The starting design was a 67-residue minibinder against a FAS1-like dehydratase domain-containing protein from Actinomycetota. Its first strand paired with a target strand through backbone hydrogen bonds, while its helix lay against neighbouring helices and loops. All structures here were modelled, and every effect on binding comes from a calculated interface score rather than an experiment.

Target sequence: MNVIERWRSLVGERSQPVVNLVERGAVRKFAEAIGDPNPLYVDEEAAKKSRYAGLIAPPTFPRTFEYGRIEDMYWPDSGMIHGEHRVSYEHGPLKVGDEIHCYTEFKSYDEKESRGGLLGFIVLERFGEGSGGERLFTMSDTAIVTPTLRKTLGT

Starting binder: MLEMIIRFIHDKDKISLDVDFSLPNGIKVYFYIDKDGKLVKEVTNKDGITEEEIDDLLRSAASVLDL

Predicted structure:
């Protein structure tokens, strides 16, 4: 089985869950690192008076989480181009104190013709669920497999 | 629902970004670099969002580049 066939077989596979806690100190350090002075991330008194009634995490905070690994997923050292990063929230921001069950999913592999040959497209999702199984956020990243790499991996 | 989409545009030795936000109140915010290298901000309803809020969205998008 070549690498392209292995990727196609992984569609829909998920990692084991990893539990992440949205910690006050971690949120503060992240907000400082990205240079965001929003008091909703760092000022407990201001956040308590907000419609959230407490501190929240910045939208990109889930990039700091652990997600687990998908077994037998080959990832090339070169020939991959980052195409897109997407994040969405169904139910508002994450709140300090949230306990989130996080996964990685191999979402899709597709191919499209281009001027330079056949391109591959991998979509990986990293997402988090609350204690009741509700989807709190979904991140996805699209990696583009160059025609040269795709040809090599398909043999 | 809040959604952020960042598209990475590869042109020779340069990477540039197109960023789309869809906010829960229906406002959309778009950031991109024009041909002169200047940051452009486009908003569907300026009366529904402050400049501080727009700048906060930009910081969120920019944080993806630091990782």
């Amino acid at each position: 089985m070549n690498v392209i066939e292995r990727w196609r077989s992984l569609v829909g596979e998920r990692s084991q869950p990893v539990v992440n806690l949205v910690e006050r100190g971690a949120v503060r350090k992240f907000a400082e690192a990205i240079g965001d002075p929003n008091p909703l991330y760092v000022d407990e008194e201001a956040a308590k008076k907000s419609r959230y009634a407490g501190l929240i995490a910045p939208p990109t905070f889930p990039r700091t989480f652990e997600y687990g690994r998908i077994e037998d997923m080959y990832w090339p050292d070169s020939g991959m181009i980052h195409g897109e990063h997407r994040v969405s929230y169904e139910h508002g921001p994450l709140k300090v104190g949230d306990e989130i069950h996080c996964y990685t999913e191999f979402k899709s592999y597709d191919e499209k013709e281009s001027r330079g040959g056949l391109l591959g497209f991998i979509v990986l999702e990293r997402f988090g669920e609350g204690s009741g199984g509700e989807r709190l956020f979904t991140m996805s990243d699209t990696a583009i497999v160059t025609p040269t790499l795709r040809k090599t991996l398909g043999t | 629902m809040l959604e952020m989409i960042i598209r990475f545009i590869h042109d020779k030795d340069k990477i540039s970004l197109d960023v789309d936000f869809s906010l829960p109140n229906g406002i959309k915010v778009y950031f991109y670099i024009d041909k002169d290298g200047k940051l452009v901000k486009e908003v569907t309803n300026k009366d529904g969002i402050t400049e501080e809020e727009i700048d906060d969205l930009l910081r969120s998008a920019a944080s993806v580049l630091d990782l």

Along the strand, binder residues Leu2, Met4, Ile6 and Phe8 paired with the target's Tyr89, Val87, His85 and Gly83, respectively. The binder's helix, from Asp56 to Val64, faced target residues including Ile34, Asp36, Pro59, Thr60 and Arg63.

The first mutant had serine in place of Asp56, a binder residue that sat close to the target's Asp36. Predicted binding was stronger. Ser56 hydrogen bonded to the target's Asp36 and Asn38, and the backbone of binder Ser60 gained a hydrogen bond to target Thr60. Exchanging a repulsion between negative charges for a small hydrogen bond donor probably explained the gain. This became the best design so far.

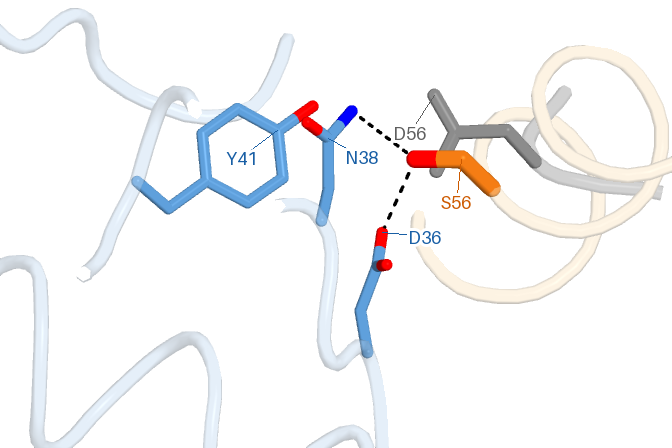
Serine in place of Asp56 near target Asp36, Asn38 and Tyr41, with the old side chain gray, the new one orange and target residues blue. Only one of the repeated predictions is pictured each time, with dashes for its possible hydrogen bonds; the discussion ignores those that don't recur across predictions.

On that background came valine in place of Ile6, which had packed against the target's His85 and paired with its backbone. This mutant was superior by the score. Val6 kept the backbone bond but gave up the packing, so the contacts did not explain the improvement. Possibly a shorter side chain that still favors strands fitted more comfortably. The best design so far now carried Ser56 and Val6.

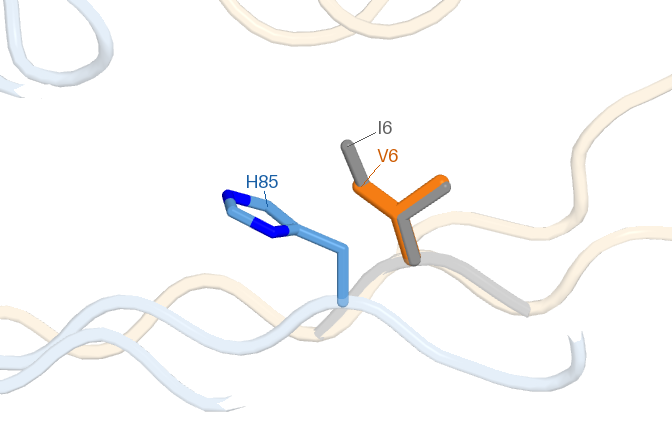
Valine in place of Ile6, beside target His85.

Methionine in place of Leu2 changed a residue that by then held only a backbone hydrogen bond with the target's Tyr89. The score was about level. Met2 kept that bond and added packing against target Pro59 and Tyr89, which apparently counted for little at the end of the strand. Leu2 stayed.

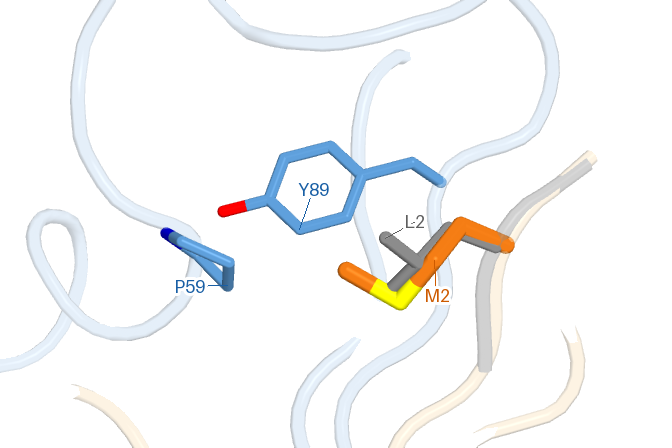
Methionine in place of Leu2, with target Pro59 and Tyr89.

At the binder's other end, asparagine in place of Leu67 removed a hydrophobic side chain that rested on the target's Phe30. Predicted binding was essentially unchanged. Asn67 only grazed target Arg63, suggesting that the Phe30 contact had been dispensable. The substitution was not kept.

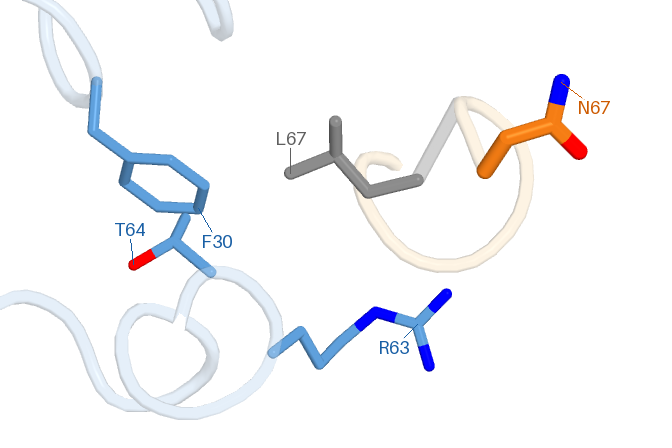
Asparagine in place of Leu67, with target Phe30, Arg63 and Thr64.

Next was glutamate in place of Met4, which packed against the target's Thr60 and Val87 and paired with the Val87 backbone. The mutant was predicted to bind far worse. The binder adopted a different pose, in which Glu4 had no consistent contact with the target. A charge was probably too costly to bury where methionine had supplied nonpolar packing, and Met4 was retained.

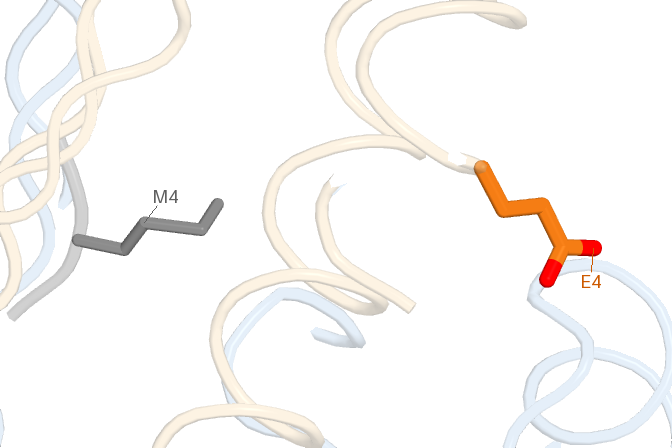
Glutamate in place of Met4, with the old binder laid onto the new pose and no target residue close enough to draw.

Valine in place of Ile5 shortened a side chain lying against the target's Glu84 and Arg86. It made no real difference to the score. Val5 packed against the same residues, so the extra carbon of isoleucine seemed unnecessary. The best design so far stayed as it was.

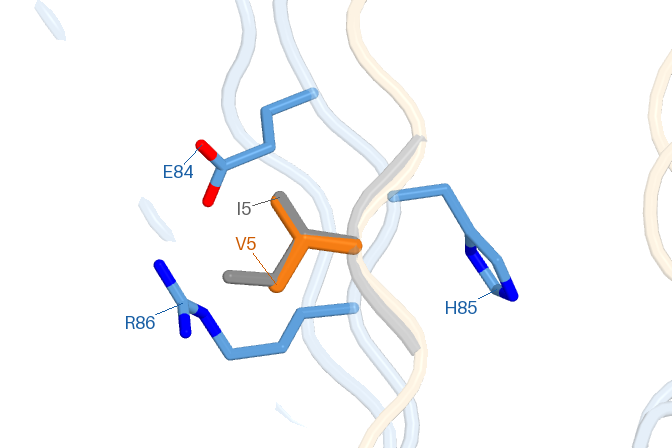
Valine in place of Ile5, with target Glu84, His85 and Arg86.

The binder's Phe8 lay across the target's His82, Gly83, Glu84 and His85, and paired with the Gly83 backbone. Threonine in place of Phe8 was expected to reduce affinity. Thr8 kept the backbone pairing and hydrogen bonded to His82, but the ring's packing was gone, as was the contact of binder Leu67 with target Phe30. Glycine leaves open space on a strand, which threonine was probably too small to cover.

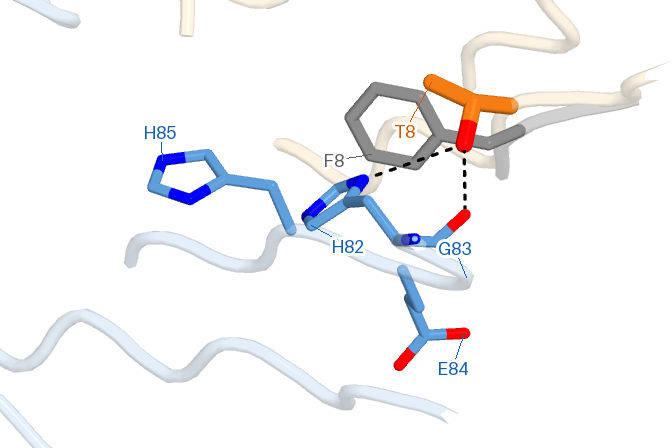
Threonine in place of Phe8, with target His82, Gly83, Glu84 and His85.

Asparagine in place of Phe8 put an amide where the ring had covered that same stretch. It was inferior by the score. Asn8 still paired with Gly83 and bonded to the target's His82 backbone, while the binder's His10 lost its own bond to that backbone. Binder Ser60 and Val64 also lost hydrogen bonds. Again, a polar contact seemed a poor exchange for broad packing.

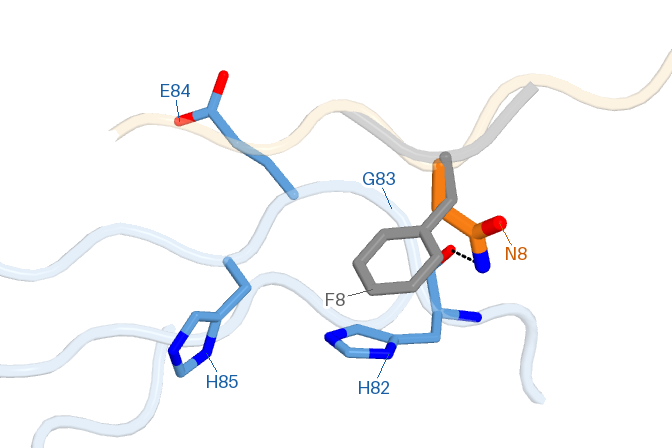
Asparagine in place of Phe8, with the target strand from His82 to His85.

Tyrosine in place of Phe8 added a hydroxyl to the ring over target Gly83. Predicted binding stayed about the same. Tyr8 kept the backbone bond and packed on His82, Gly83 and Glu84, though no longer on His85. A large aromatic face appeared to be what mattered, and Phe8 remained.

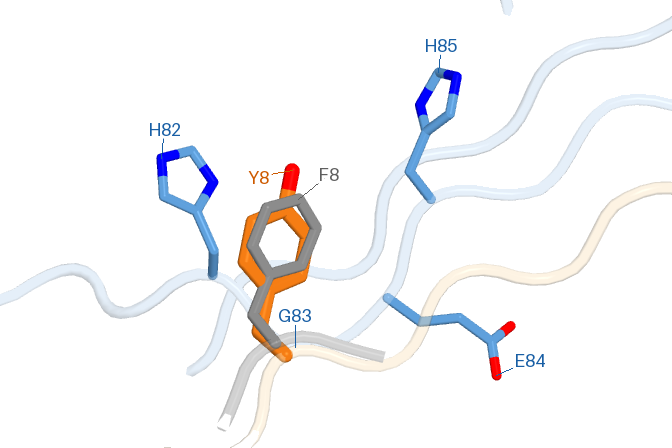
Tyrosine in place of Phe8, with target His82, Gly83, Glu84 and His85.

On the helix, tyrosine in place of Arg59 replaced a side chain that hydrogen bonded to the target's Gly35 backbone and packed on Gly35 and Asp36. The mutant scored about the same as the best design so far. Tyr59 lost the hydrogen bond but spread over the target from Ile34 to Pro37, so wider packing may have offset the loss. It was not carried forward.

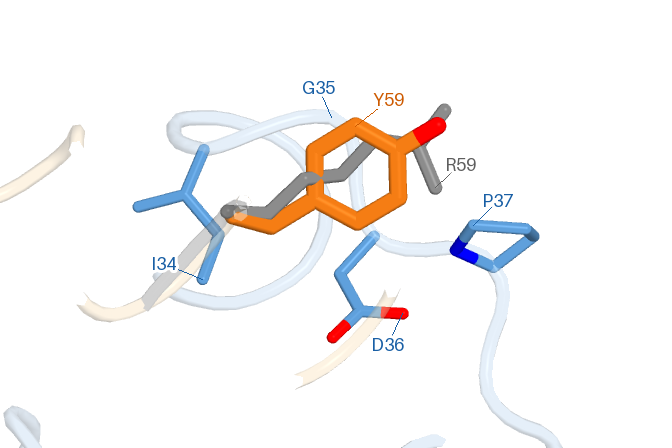
Tyrosine in place of Arg59, with target Ile34, Gly35, Asp36 and Pro37.

Another mutant had histidine in place of Val6, whose contact was its backbone pairing with the target's His85. Predicted binding was weaker. His6 kept the pairing and packed on His85, but binder Met4 lost its packing on target Val87, and binder Ser60 its bond to target Thr60. Bulk here may have disturbed neighbouring contacts, consistent with valine also outscoring isoleucine. Val6 stayed.

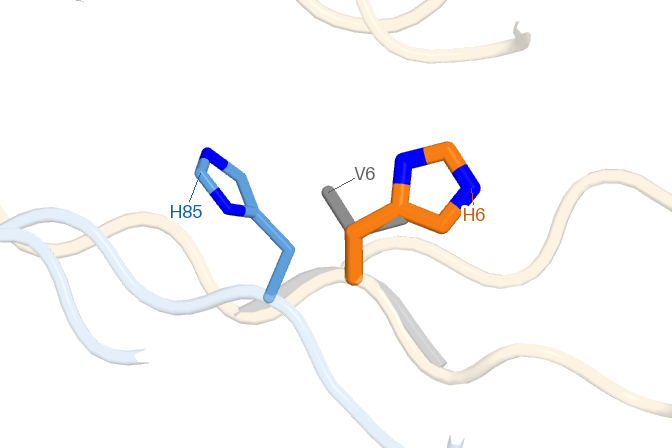
Histidine in place of Val6, beside target His85.

Glutamine in place of Ser56 lengthened the side chain that hydrogen bonded to the target's Asp36 and Asn38. This mutant was predicted to bind worse. Gln56 packed on both residues but bonded only to Asn38, and the bond from binder Ser60 to target Thr60 disappeared. Removing the original negative charge was apparently not the whole story, since serine's short reach also seemed to suit this loop. Serine was retained.

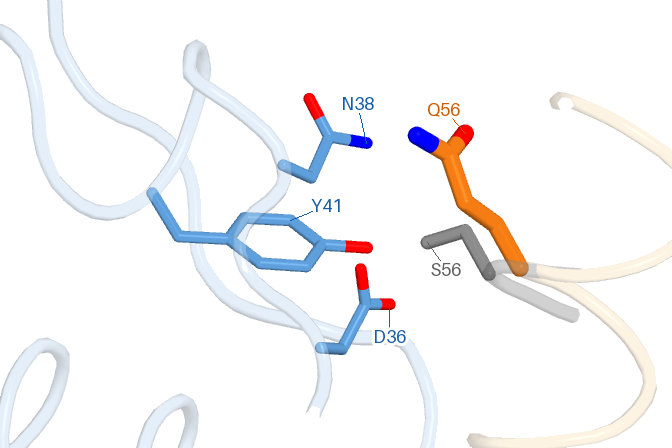
Glutamine in place of Ser56, with target Asp36, Asn38 and Tyr41.

Histidine in place of Phe8 put a smaller, more polar ring on the target's stretch from His82 to His85. The substitution was expected to reduce affinity. His8 preserved the Gly83 backbone bond but packed only against His82. Aromatic character alone seemed insufficient without the coverage of Gly83 and Glu84 that phenylalanine and tyrosine both gave.

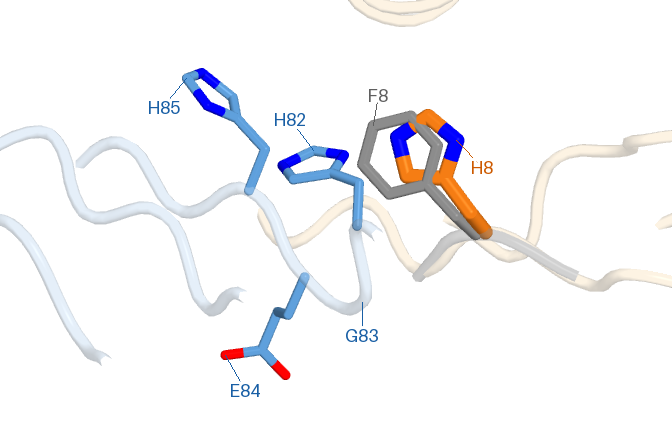
Histidine in place of Phe8, with target His82, Gly83, Glu84 and His85.

The binder's Glu3 formed a salt bridge with the target's Arg86 and packed on Ser88. With aspartate in place of Glu3, the score hardly moved. Asp3 kept the salt bridge and hydrogen bonded to Ser88, so either length of acidic side chain seemed to serve. Glu3 was left in place.

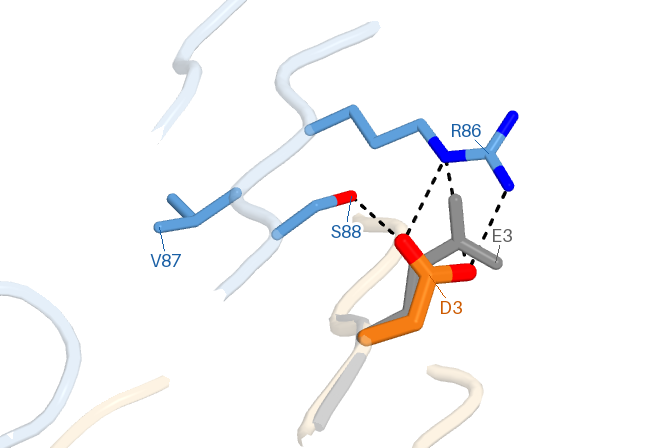
Aspartate in place of Glu3, with target Arg86, Val87 and Ser88.

Glutamine in place of Glu3 removed the charge that paired with target Arg86. Predicted binding was comparable to that of the best design so far. Gln3 still packed on Ser88 but had no salt bridge. That ion pair probably contributed little, as is common where water competes for the charges. This mutant was also set aside.

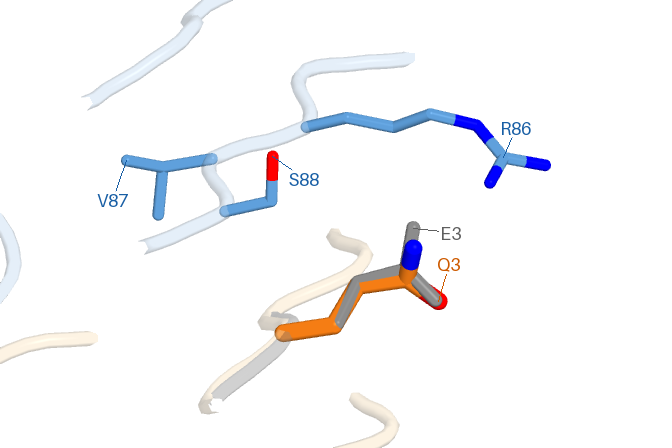
Glutamine in place of Glu3, with target Arg86, Val87 and Ser88.

Aspartate in place of Ser60 altered a helix residue that packed on the target's Pro59 and bonded through its backbone to the target's Thr60. The mutant was neither superior nor inferior by the score. Asp60 packed on both and hydrogen bonded to the backbone and side chain of Thr60, while binder Leu67 lost contact with target Phe30. The new bonds may only have repaid the cost of taking a carboxylate out of water. Ser60 stayed.

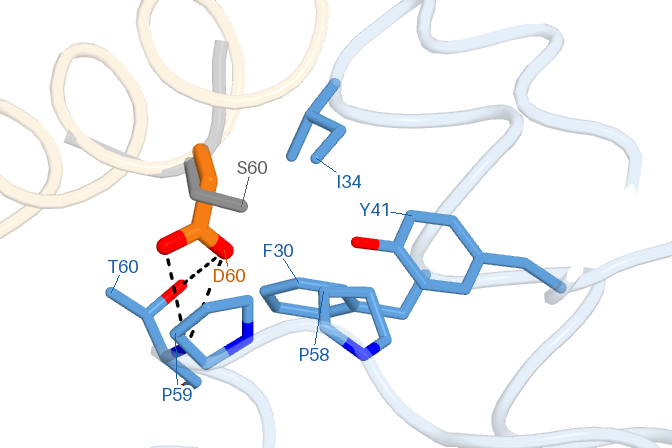
Aspartate in place of Ser60, with target residues including Pro58, Pro59 and Thr60.

Threonine in place of Glu3 shortened and neutralized the side chain that reached the target's Arg86 and Ser88. Expected affinity was about the same. Thr3 merely brushed Arg86, Val87 and Ser88, further suggesting that this side chain carried little of the interface. The best design so far was unchanged.

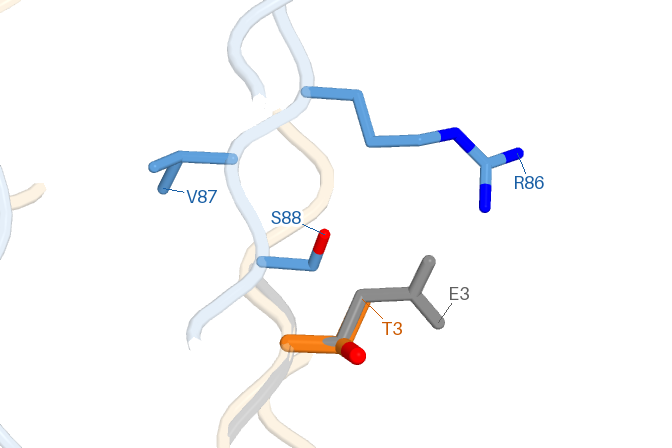
Threonine in place of Glu3, with target Arg86, Val87 and Ser88.

Asparagine in place of Ser63 enlarged a binder residue that packed on the target's Ile34 and hydrogen bonded to its Thr60. Predicted binding was weaker. Asn63 packed on Phe30 and Ile34 and bonded to target Arg63 instead of Thr60. Meanwhile binder Val64 lost its bond to Arg63, Leu67 left target Phe30, and Phe8 lost its packing on target His85. The larger side chain probably shifted how the helix sat, and it was not kept.

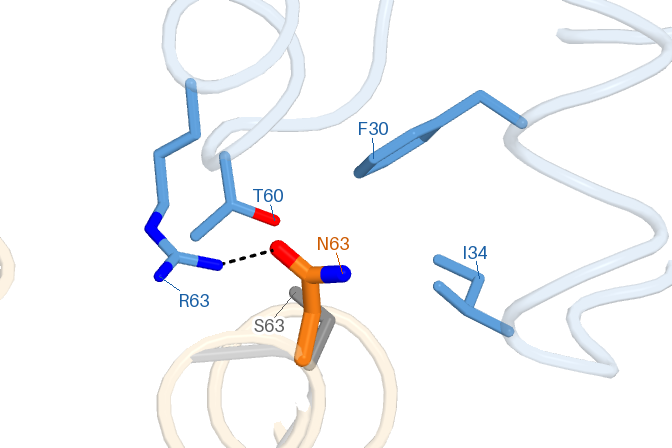
Asparagine in place of Ser63, with target Phe30, Ile34, Thr60 and Arg63.

The best design overall carried serine in place of Asp56 and valine in place of Ile6. It was predicted to bind far better than the start, with a confidently modelled interface.

Final binder: MLEMIVRFIHDKDKISLDVDFSLPNGIKVYFYIDKDGKLVKEVTNKDGITEEEIDSLLRSAASVLDL

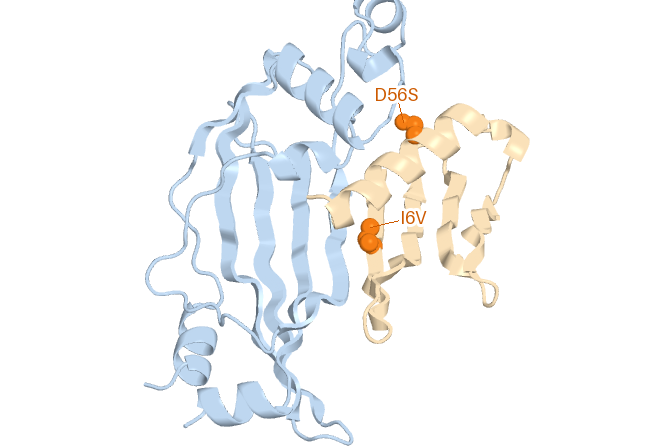
The final complex, with the target pale blue, the binder pale orange and the side chains that differ from the start as orange spheres.

For this target, the predictions favored a binder strand paired with the backbone of Gly83, His85, Val87 and Tyr89. On that strand, they favored nonpolar methionine at position 4 against target Thr60 and Val87, compact valine at position 6 beside His85, and phenylalanine or tyrosine at position 8 over Gly83 and its neighbours. On the helix, they favored small, neutral hydroxyl groups, with Ser56 bonding to target Asp36 and Asn38, and Ser63 to target Thr60. Binder positions 2, 3, 5, 59, 60 and 67 tolerated the substitutions tried, and added contacts there brought no predicted gain.

Above all, the predictions argued against glutamate at position 4. They also disfavored a negative charge at position 56 beside target Asp36, smaller polar side chains at position 8, and extra bulk at positions 6, 56 and 63.